Antibody Fv variants against a BON domain-containing protein

The target is a BON domain-containing protein from Burkholderiaceae.

Target sequence: MPGRAEGDREQRPAATTDLSAEKTKQSVSDSAITTKVKTTLLATKDLKSTGIHVKTRNGTVNLSGSVPTKEQHQLAVDTTRSAEGVSSVNDKLKVLSR

Starting Fv, numbered sequentially along each chain: VH: QVQLQESGPGLVKPSETLSLTCTVSGFPVIGGFWHWVRQAPGKGLEWLGVIAPLLITKYNTPFTSRLTISVDTSKNQFSLKLSSVTAADTAVYYCARQSLLAFDHWGQGTLVTVSS VL: EIVLTQSPDFQSVTPKEKVTITCRASQSVNKYLHWYQQKPDQSPKLLIKHASELESGIPSRFSGSGSGTDFTLTINSLEAEDAATYYCQQTQSFPVTFGQGTKLEIK

Every structure and outcome here comes from computed predictions of the interface, not from measurement.

Step 1. Binding is evaluated for H:L101R, which is predicted to hurt it severely. (H: and L: mark the binder's heavy and light chains; unprefixed residues are the target's.) In the parent, the best design so far, H:Leu101 of CDR-H3 rests against Val77 and Arg81, and its backbone hydrogen-bonds to Asp78. The variant has no reliable bound structure, plausibly because a long, positive side chain is unwelcome beside Arg81. The parent stays.

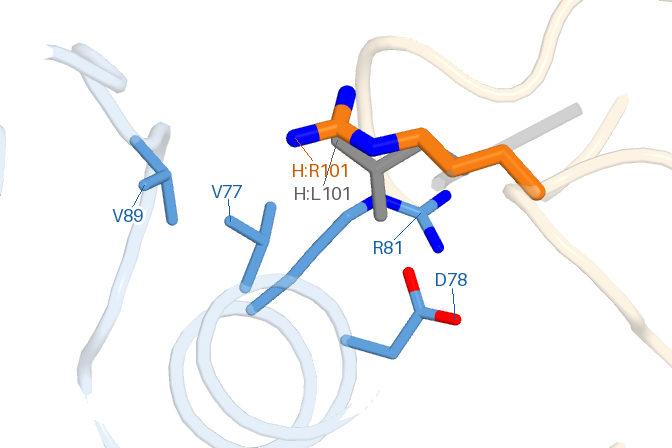
H:L101R, with the old side chain in gray, the new one in orange, and target residues Val77, Asp78, Arg81 and Val89 in blue. These views use one predicted model apiece and draw its polar contacts as dashes; the text goes by what most predictions agree on, which may be fewer bonds.

Step 2. With H:L55F, the modelled interaction is essentially undisturbed. Neither leucine nor phenylalanine at this CDR-H2 position keeps a consistent contact with the target, so the ring appears to have nothing to offer. The replacement is not kept.

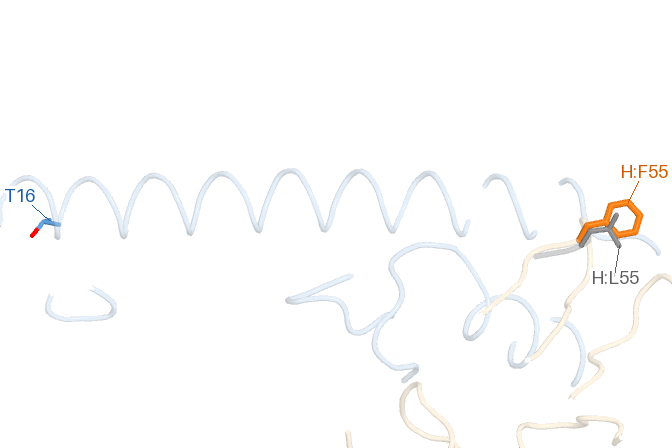
H:L55F, shown with target residue Thr16.

Step 3. Applied to the parent, H:G31D strongly favors predicted binding. H:Gly31 in CDR-H1 only grazes Leu75, whereas the aspartate forms a salt bridge with Lys45. Adding a complementary charge where there was no side chain likely explains the gain, which comes despite the loss of a hydrogen bond from L:Gln92 to Ser88. This variant becomes the parent.

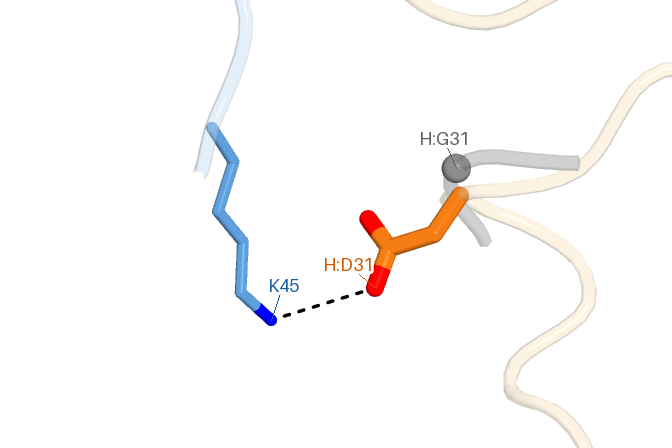
H:G31D, shown with target residue Lys45.

Step 4. It would seem that H:K58E, H:Q98E and L:T91Y together leave predicted affinity about where it was. In the parent, H:Lys58 of CDR-H2 hydrogen-bonds to the Ala83 backbone while lying near the like charge of Arg81, H:Gln98 of CDR-H3 bonds to Asp78, and the backbone of L:Thr91 in CDR-L3 bonds to Arg81. The variant docks differently: H:Glu58 brushes Ala43, while Lys36 takes a salt bridge from H:Glu98 and a hydrogen bond from L:Tyr91. The tie thus compares different binding arrangements and says little about any single replacement. The parent stays.

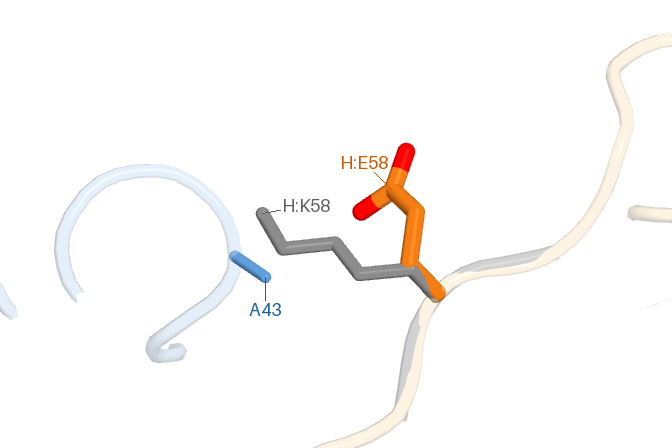
H:K58E and target residue Ala43, with the parent laid onto the new pose.

Step 5. H:Q98L is evaluated, and this binder is predicted to bind more weakly than the parent. Leucine still lies against Asp78 but cannot make the glutamine's hydrogen bond. Leaving that carboxylate with a nonpolar neighbor is the probable cost in this parent, and a new contact between H:Lys58 and Ser82 does not make up for it. The variant is set aside.

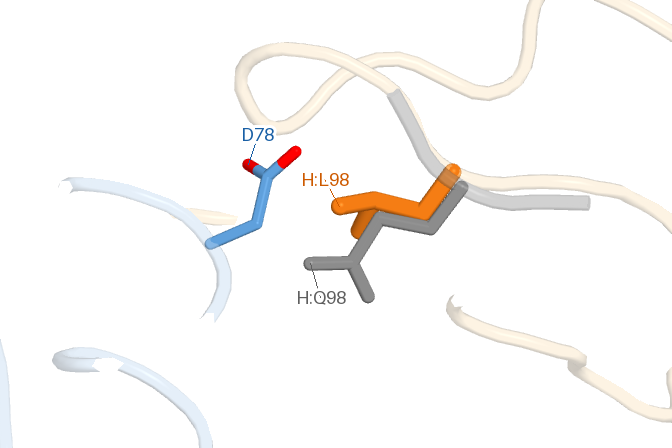
H:Q98L, shown with target residue Asp78.

Step 6. Binding is evaluated for H:F33T, H:L100H and H:L101K, which together are predicted to hurt it badly. In the parent, H:Phe33 of CDR-H1 covers Leu75, Asp78, Thr79 and Ser82, while H:Leu100 and H:Leu101 line the stretch from His73 to Arg81. The variant cannot be placed on the target with confidence. Losing the broad ring and putting a positive charge near Arg81, as in step 1, are both plausible causes, but their effects cannot be separated. The parent stays.

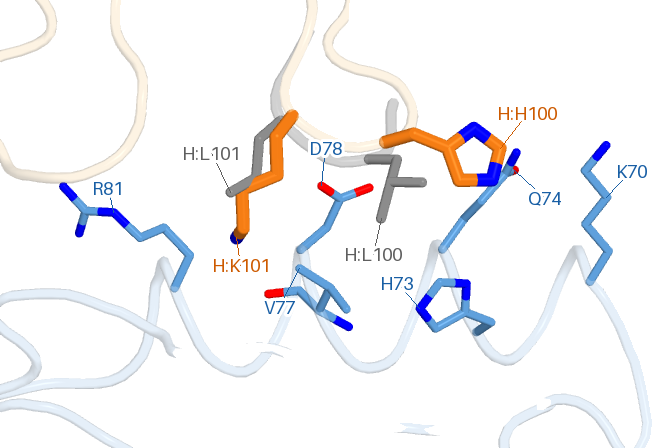
H:L101K and H:L100H laid onto the parent's pose, with target residues Lys70, His73, Gln74, Val77, Asp78 and Arg81.

Step 7. Due to H:L100S, the modelled interaction is reinforced. The leucine in CDR-H3 touches His73, Gln74 and Val77. Serine gives up His73 and Val77 but stays against Gln74 and hydrogen-bonds to it, while the backbone bond to Asp78 survives. A small hydroxyl side chain seems to suit this partly polar patch better than a branched hydrocarbon. The replacement is carried forward.

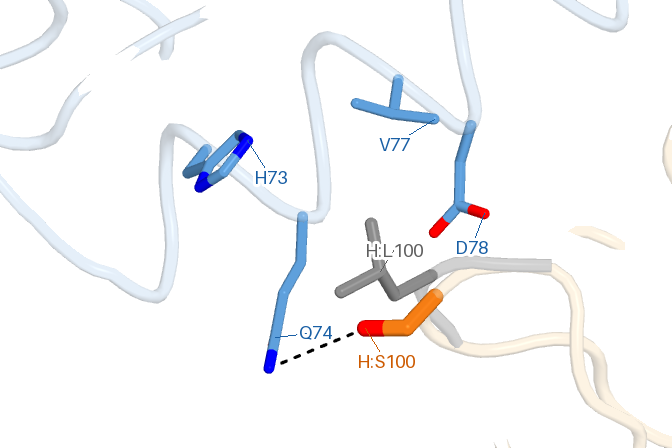
H:L100S, shown with target residues His73, Gln74, Val77 and Asp78.

Step 8. Applied to the parent, the combination of H:Q98L, H:L101S and L:F94W favors predicted binding. H:Leu98 again gives up the hydrogen bond to Asp78. H:Ser101 trades the leucine's packing for hydrogen bonds to Asp78 and Arg81, keeping its backbone bond. In CDR-L3, L:Phe94 simply leans on Arg81, whereas L:Trp94 also bonds to that residue's backbone, lies against Ser87 and pairs with it backbone to backbone. Elsewhere, H:Lys58 gains contact with Ser82 and is no longer close to the charge of Arg81, and L:Gln92 loses its contacts with Arg81 and Ser88.

Since H:Q98L alone is unfavorable, its companions presumably outweigh or remove its cost, perhaps because H:Ser101 gives Asp78 another polar partner. Neither can be credited individually. All three replacements enter the parent.

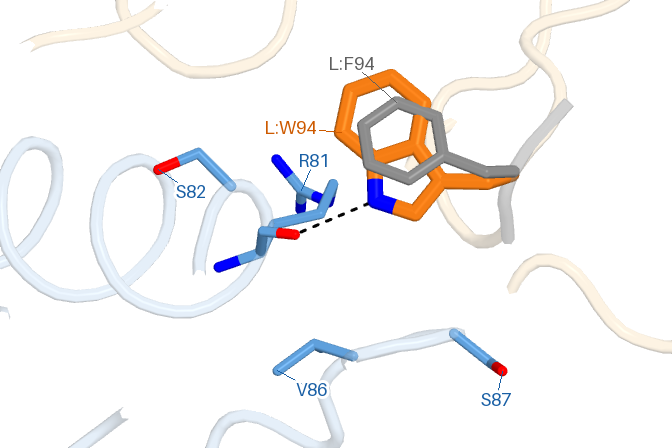
L:F94W, shown with target residues Arg81, Ser82, Val86 and Ser87.

Step 9. It would seem that L:S93Y leaves computed affinity roughly unchanged. L:Ser93 in CDR-L3 only skims Ser87 and Ser88. The tyrosine settles against Ser88, as does L:Gln92, but L:Trp94 loses its hold on Ser87 and L:Tyr32 its hydrogen bond to Asp91. Gains and losses appear to cancel, and the parent stays.

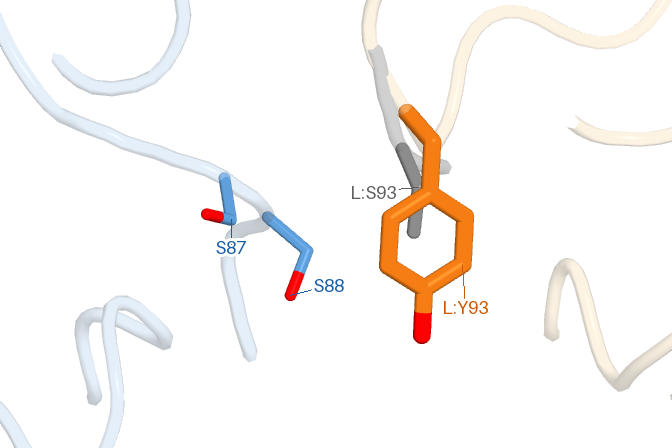
L:S93Y, shown with target residues Ser87 and Ser88.

Step 10. L:Q92Y is evaluated, and this binder is expected to bind about as strongly as the parent. The CDR-L3 glutamine hydrogen-bonds to the Val89 backbone; tyrosine instead rests on Ser88 and bonds to Asn90. L:Ser93 gains a bond to the Ser87 backbone, while L:Tyr32 loses its bond to Asp91. This looks like an even exchange of polar contacts, and it is not kept.

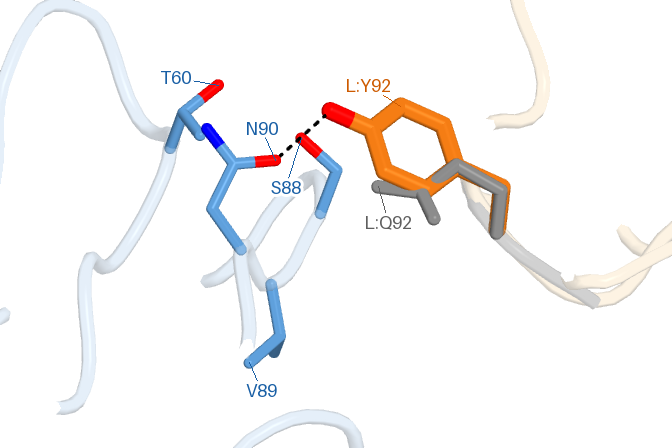
L:Q92Y, shown with target residues Thr60, Ser88, Val89 and Asn90.

Step 11. Binding is evaluated for L:H50N, which is predicted neither to help nor to hurt appreciably. Neither residue at this CDR-L2 position engages the target steadily. Hydrogen bonds from H:Ser101 to Asp78 and from L:Tyr32 to Asp91 drop out, and the contacts do not explain why that costs so little. The parent stays.

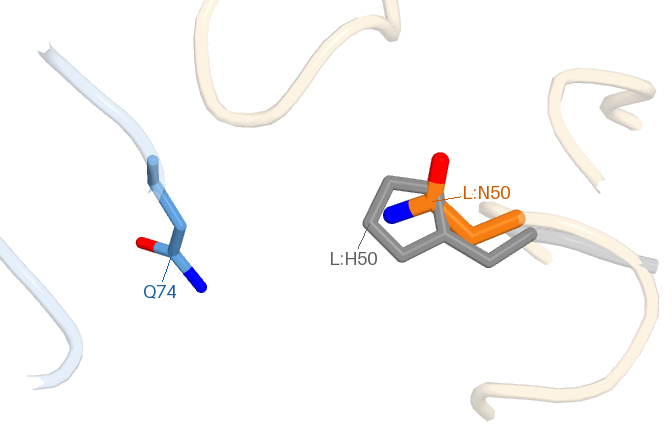
L:H50N, shown with target residue Gln74.

Step 12. Due to H:L54M, H:L98H and L:Y32W together, the modelled interaction is undermined. H:Leu54 in CDR-H2 touches Thr40 and Ala43, but methionine retains only Thr40. H:His98 hydrogen-bonds to Asp78 in place of the leucine's packing. In CDR-L1, L:Trp32 keeps the tyrosine's contact with Val77 and reaches Arg81, but lacks its bond to Asp91. H:Ser101 also loses its side-chain bonds to Asp78 and Arg81. The disrupted polar network may explain the decline, though no single replacement can be blamed. None is kept.

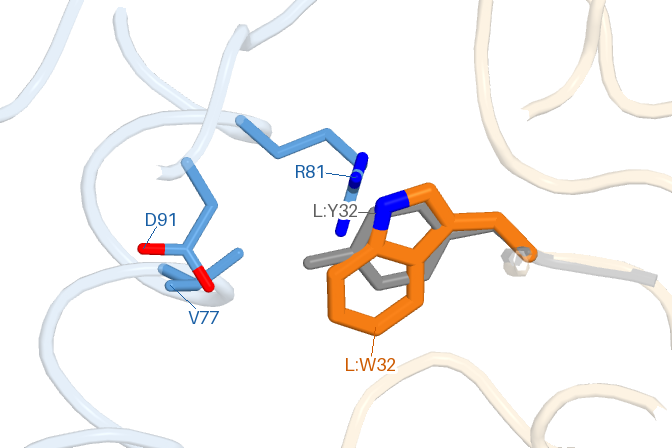
L:Y32W, shown with target residues Val77, Arg81 and Asp91.

Step 13. Applied to the parent, H:D31E is about neutral for predicted binding. Glutamate preserves the salt bridge with Lys45 and adds packing against it, but also comes near the negative charge of Asp46. These effects may offset each other, and either acid seems to serve. H:Asp31 stays.

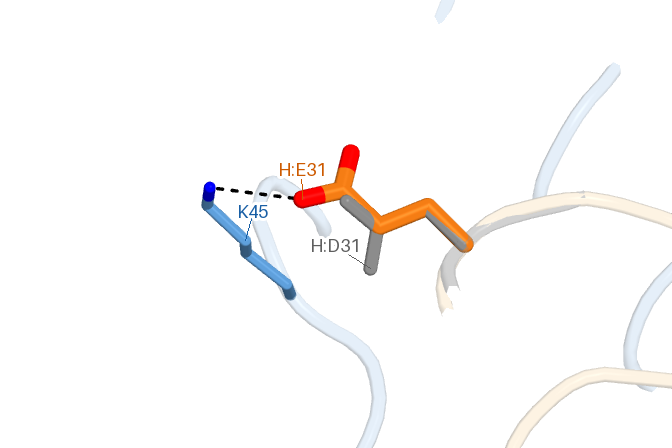
H:D31E, shown with target residue Lys45.

Step 14. It would seem that H:F33Y, H:L98W and L:S93G together leave predicted affinity far lower. H:Tyr33 remains against Asp78 and Ser82, but loses Leu75 and swaps packing on Thr79 for a hydrogen bond. H:Trp98 adds a bond to Asp78 and contact with Arg81, while L:Gly93, like the serine, makes only glancing contact. L:Tyr32 and L:Gln92 also pick up Arg81, and H:Leu54 loses Ala43. The contacts alone do not explain so large a drop; crowding near Asp78 or a more flexible CDR-L3 might contribute. The parent stays.

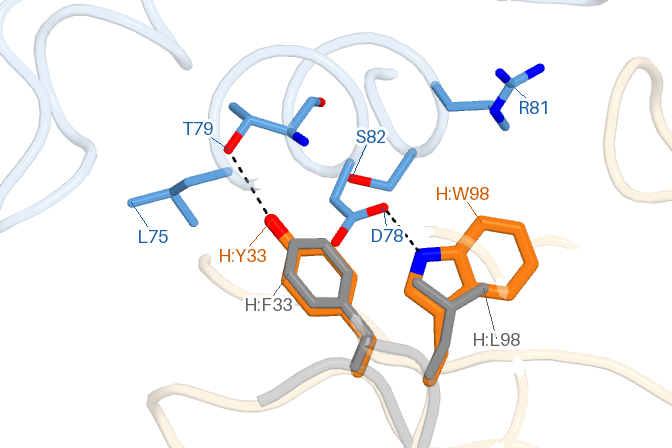
H:F33Y and H:L98W, shown with target residues Leu75, Asp78, Thr79, Arg81 and Ser82.

Step 15. H:K58W, H:L98K and L:W94L are evaluated together, and this binder is predicted to bind far more weakly than the parent. There, H:Lys58 hydrogen-bonds to the backbone of Ala83 and Val86, H:Leu98 sits against Asp78, and L:Trp94 spans Arg81 and Ser87. No dependable complex emerges for the variant. Removing side chains that grip the end of the helix and the following loop is a plausible cause, although H:Lys98 may share the blame. The variant is set aside.

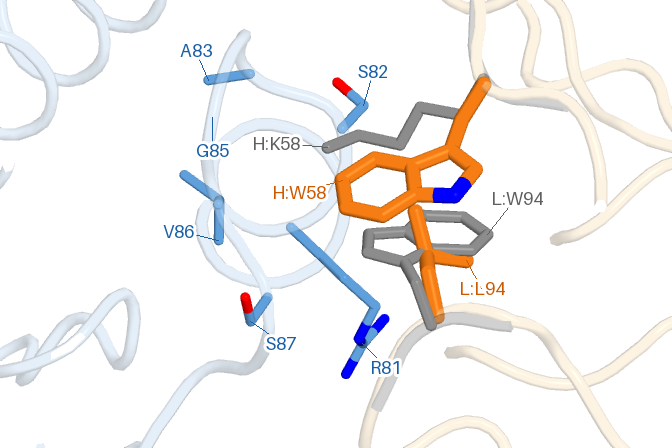
H:K58W and L:W94L laid onto the parent's pose, with target residues Arg81, Ser82, Ala83, Gly85, Val86 and Ser87.

The best design overall is the one from step 8, carrying H:G31D, H:Q98L, H:L100S, H:L101S and L:F94W. Its predicted binding is far better than that of the starting Fv, and its interface is modelled with confidence.

Final sequence: VH: QVQLQESGPGLVKPSETLSLTCTVSGFPVIDGFWHWVRQAPGKGLEWLGVIAPLLITKYNTPFTSRLTISVDTSKNQFSLKLSSVTAADTAVYYCARLSSSAFDHWGQGTLVTVSS VL: EIVLTQSPDFQSVTPKEKVTITCRASQSVNKYLHWYQQKPDQSPKLLIKHASELESGIPSRFSGSGSGTDFTLTINSLEAEDAATYYCQQTQSWPVTFGQGTKLEIK

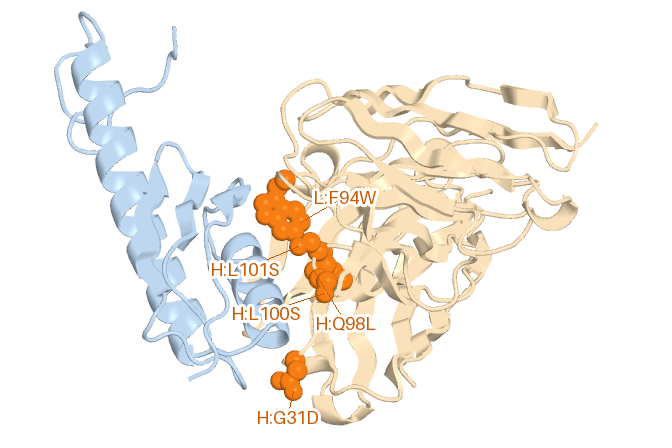
The whole final complex, with the target in pale blue, the binder in pale orange and the side chains that differ from the start as orange spheres.

The predictions favor a binder centered on the helical face around Asp78 and Arg81, with an acidic side chain at H:31 to pair with Lys45 in a loop. They favor serine at H:100, beside Gln74, and the best design also uses serine at H:101 to bond with Asp78 and Arg81, while the backbone of both residues holds Asp78. Only the gains at H:31 and H:100 are isolated by single replacements. H:Ser101 and L:Trp94 are supported as part of a group, and at H:98 leucine fares worse than glutamine when introduced alone.

Around this center, the favored interface has an aromatic ring at H:33 across the helix, a hydrophobic side chain at H:54 against Thr40 and Ala43, and lysine at H:58 bonding to the loop backbone. On the light chain, L:Trp94 bridges Arg81 and Ser87, the L:Thr91 backbone holds Arg81, and L:Gln92 and L:Tyr32 hydrogen-bond to the strand at Val89 and Asp91.

The predictions argue against a positive side chain at H:101. Less certainly, since the evidence comes from combined replacements, they argue against replacing H:Phe33, putting a large ring at H:98, or giving up H:Lys58 and L:Trp94 together. Added aromatic bulk at H:55, L:92 or L:93 brings no predicted advantage.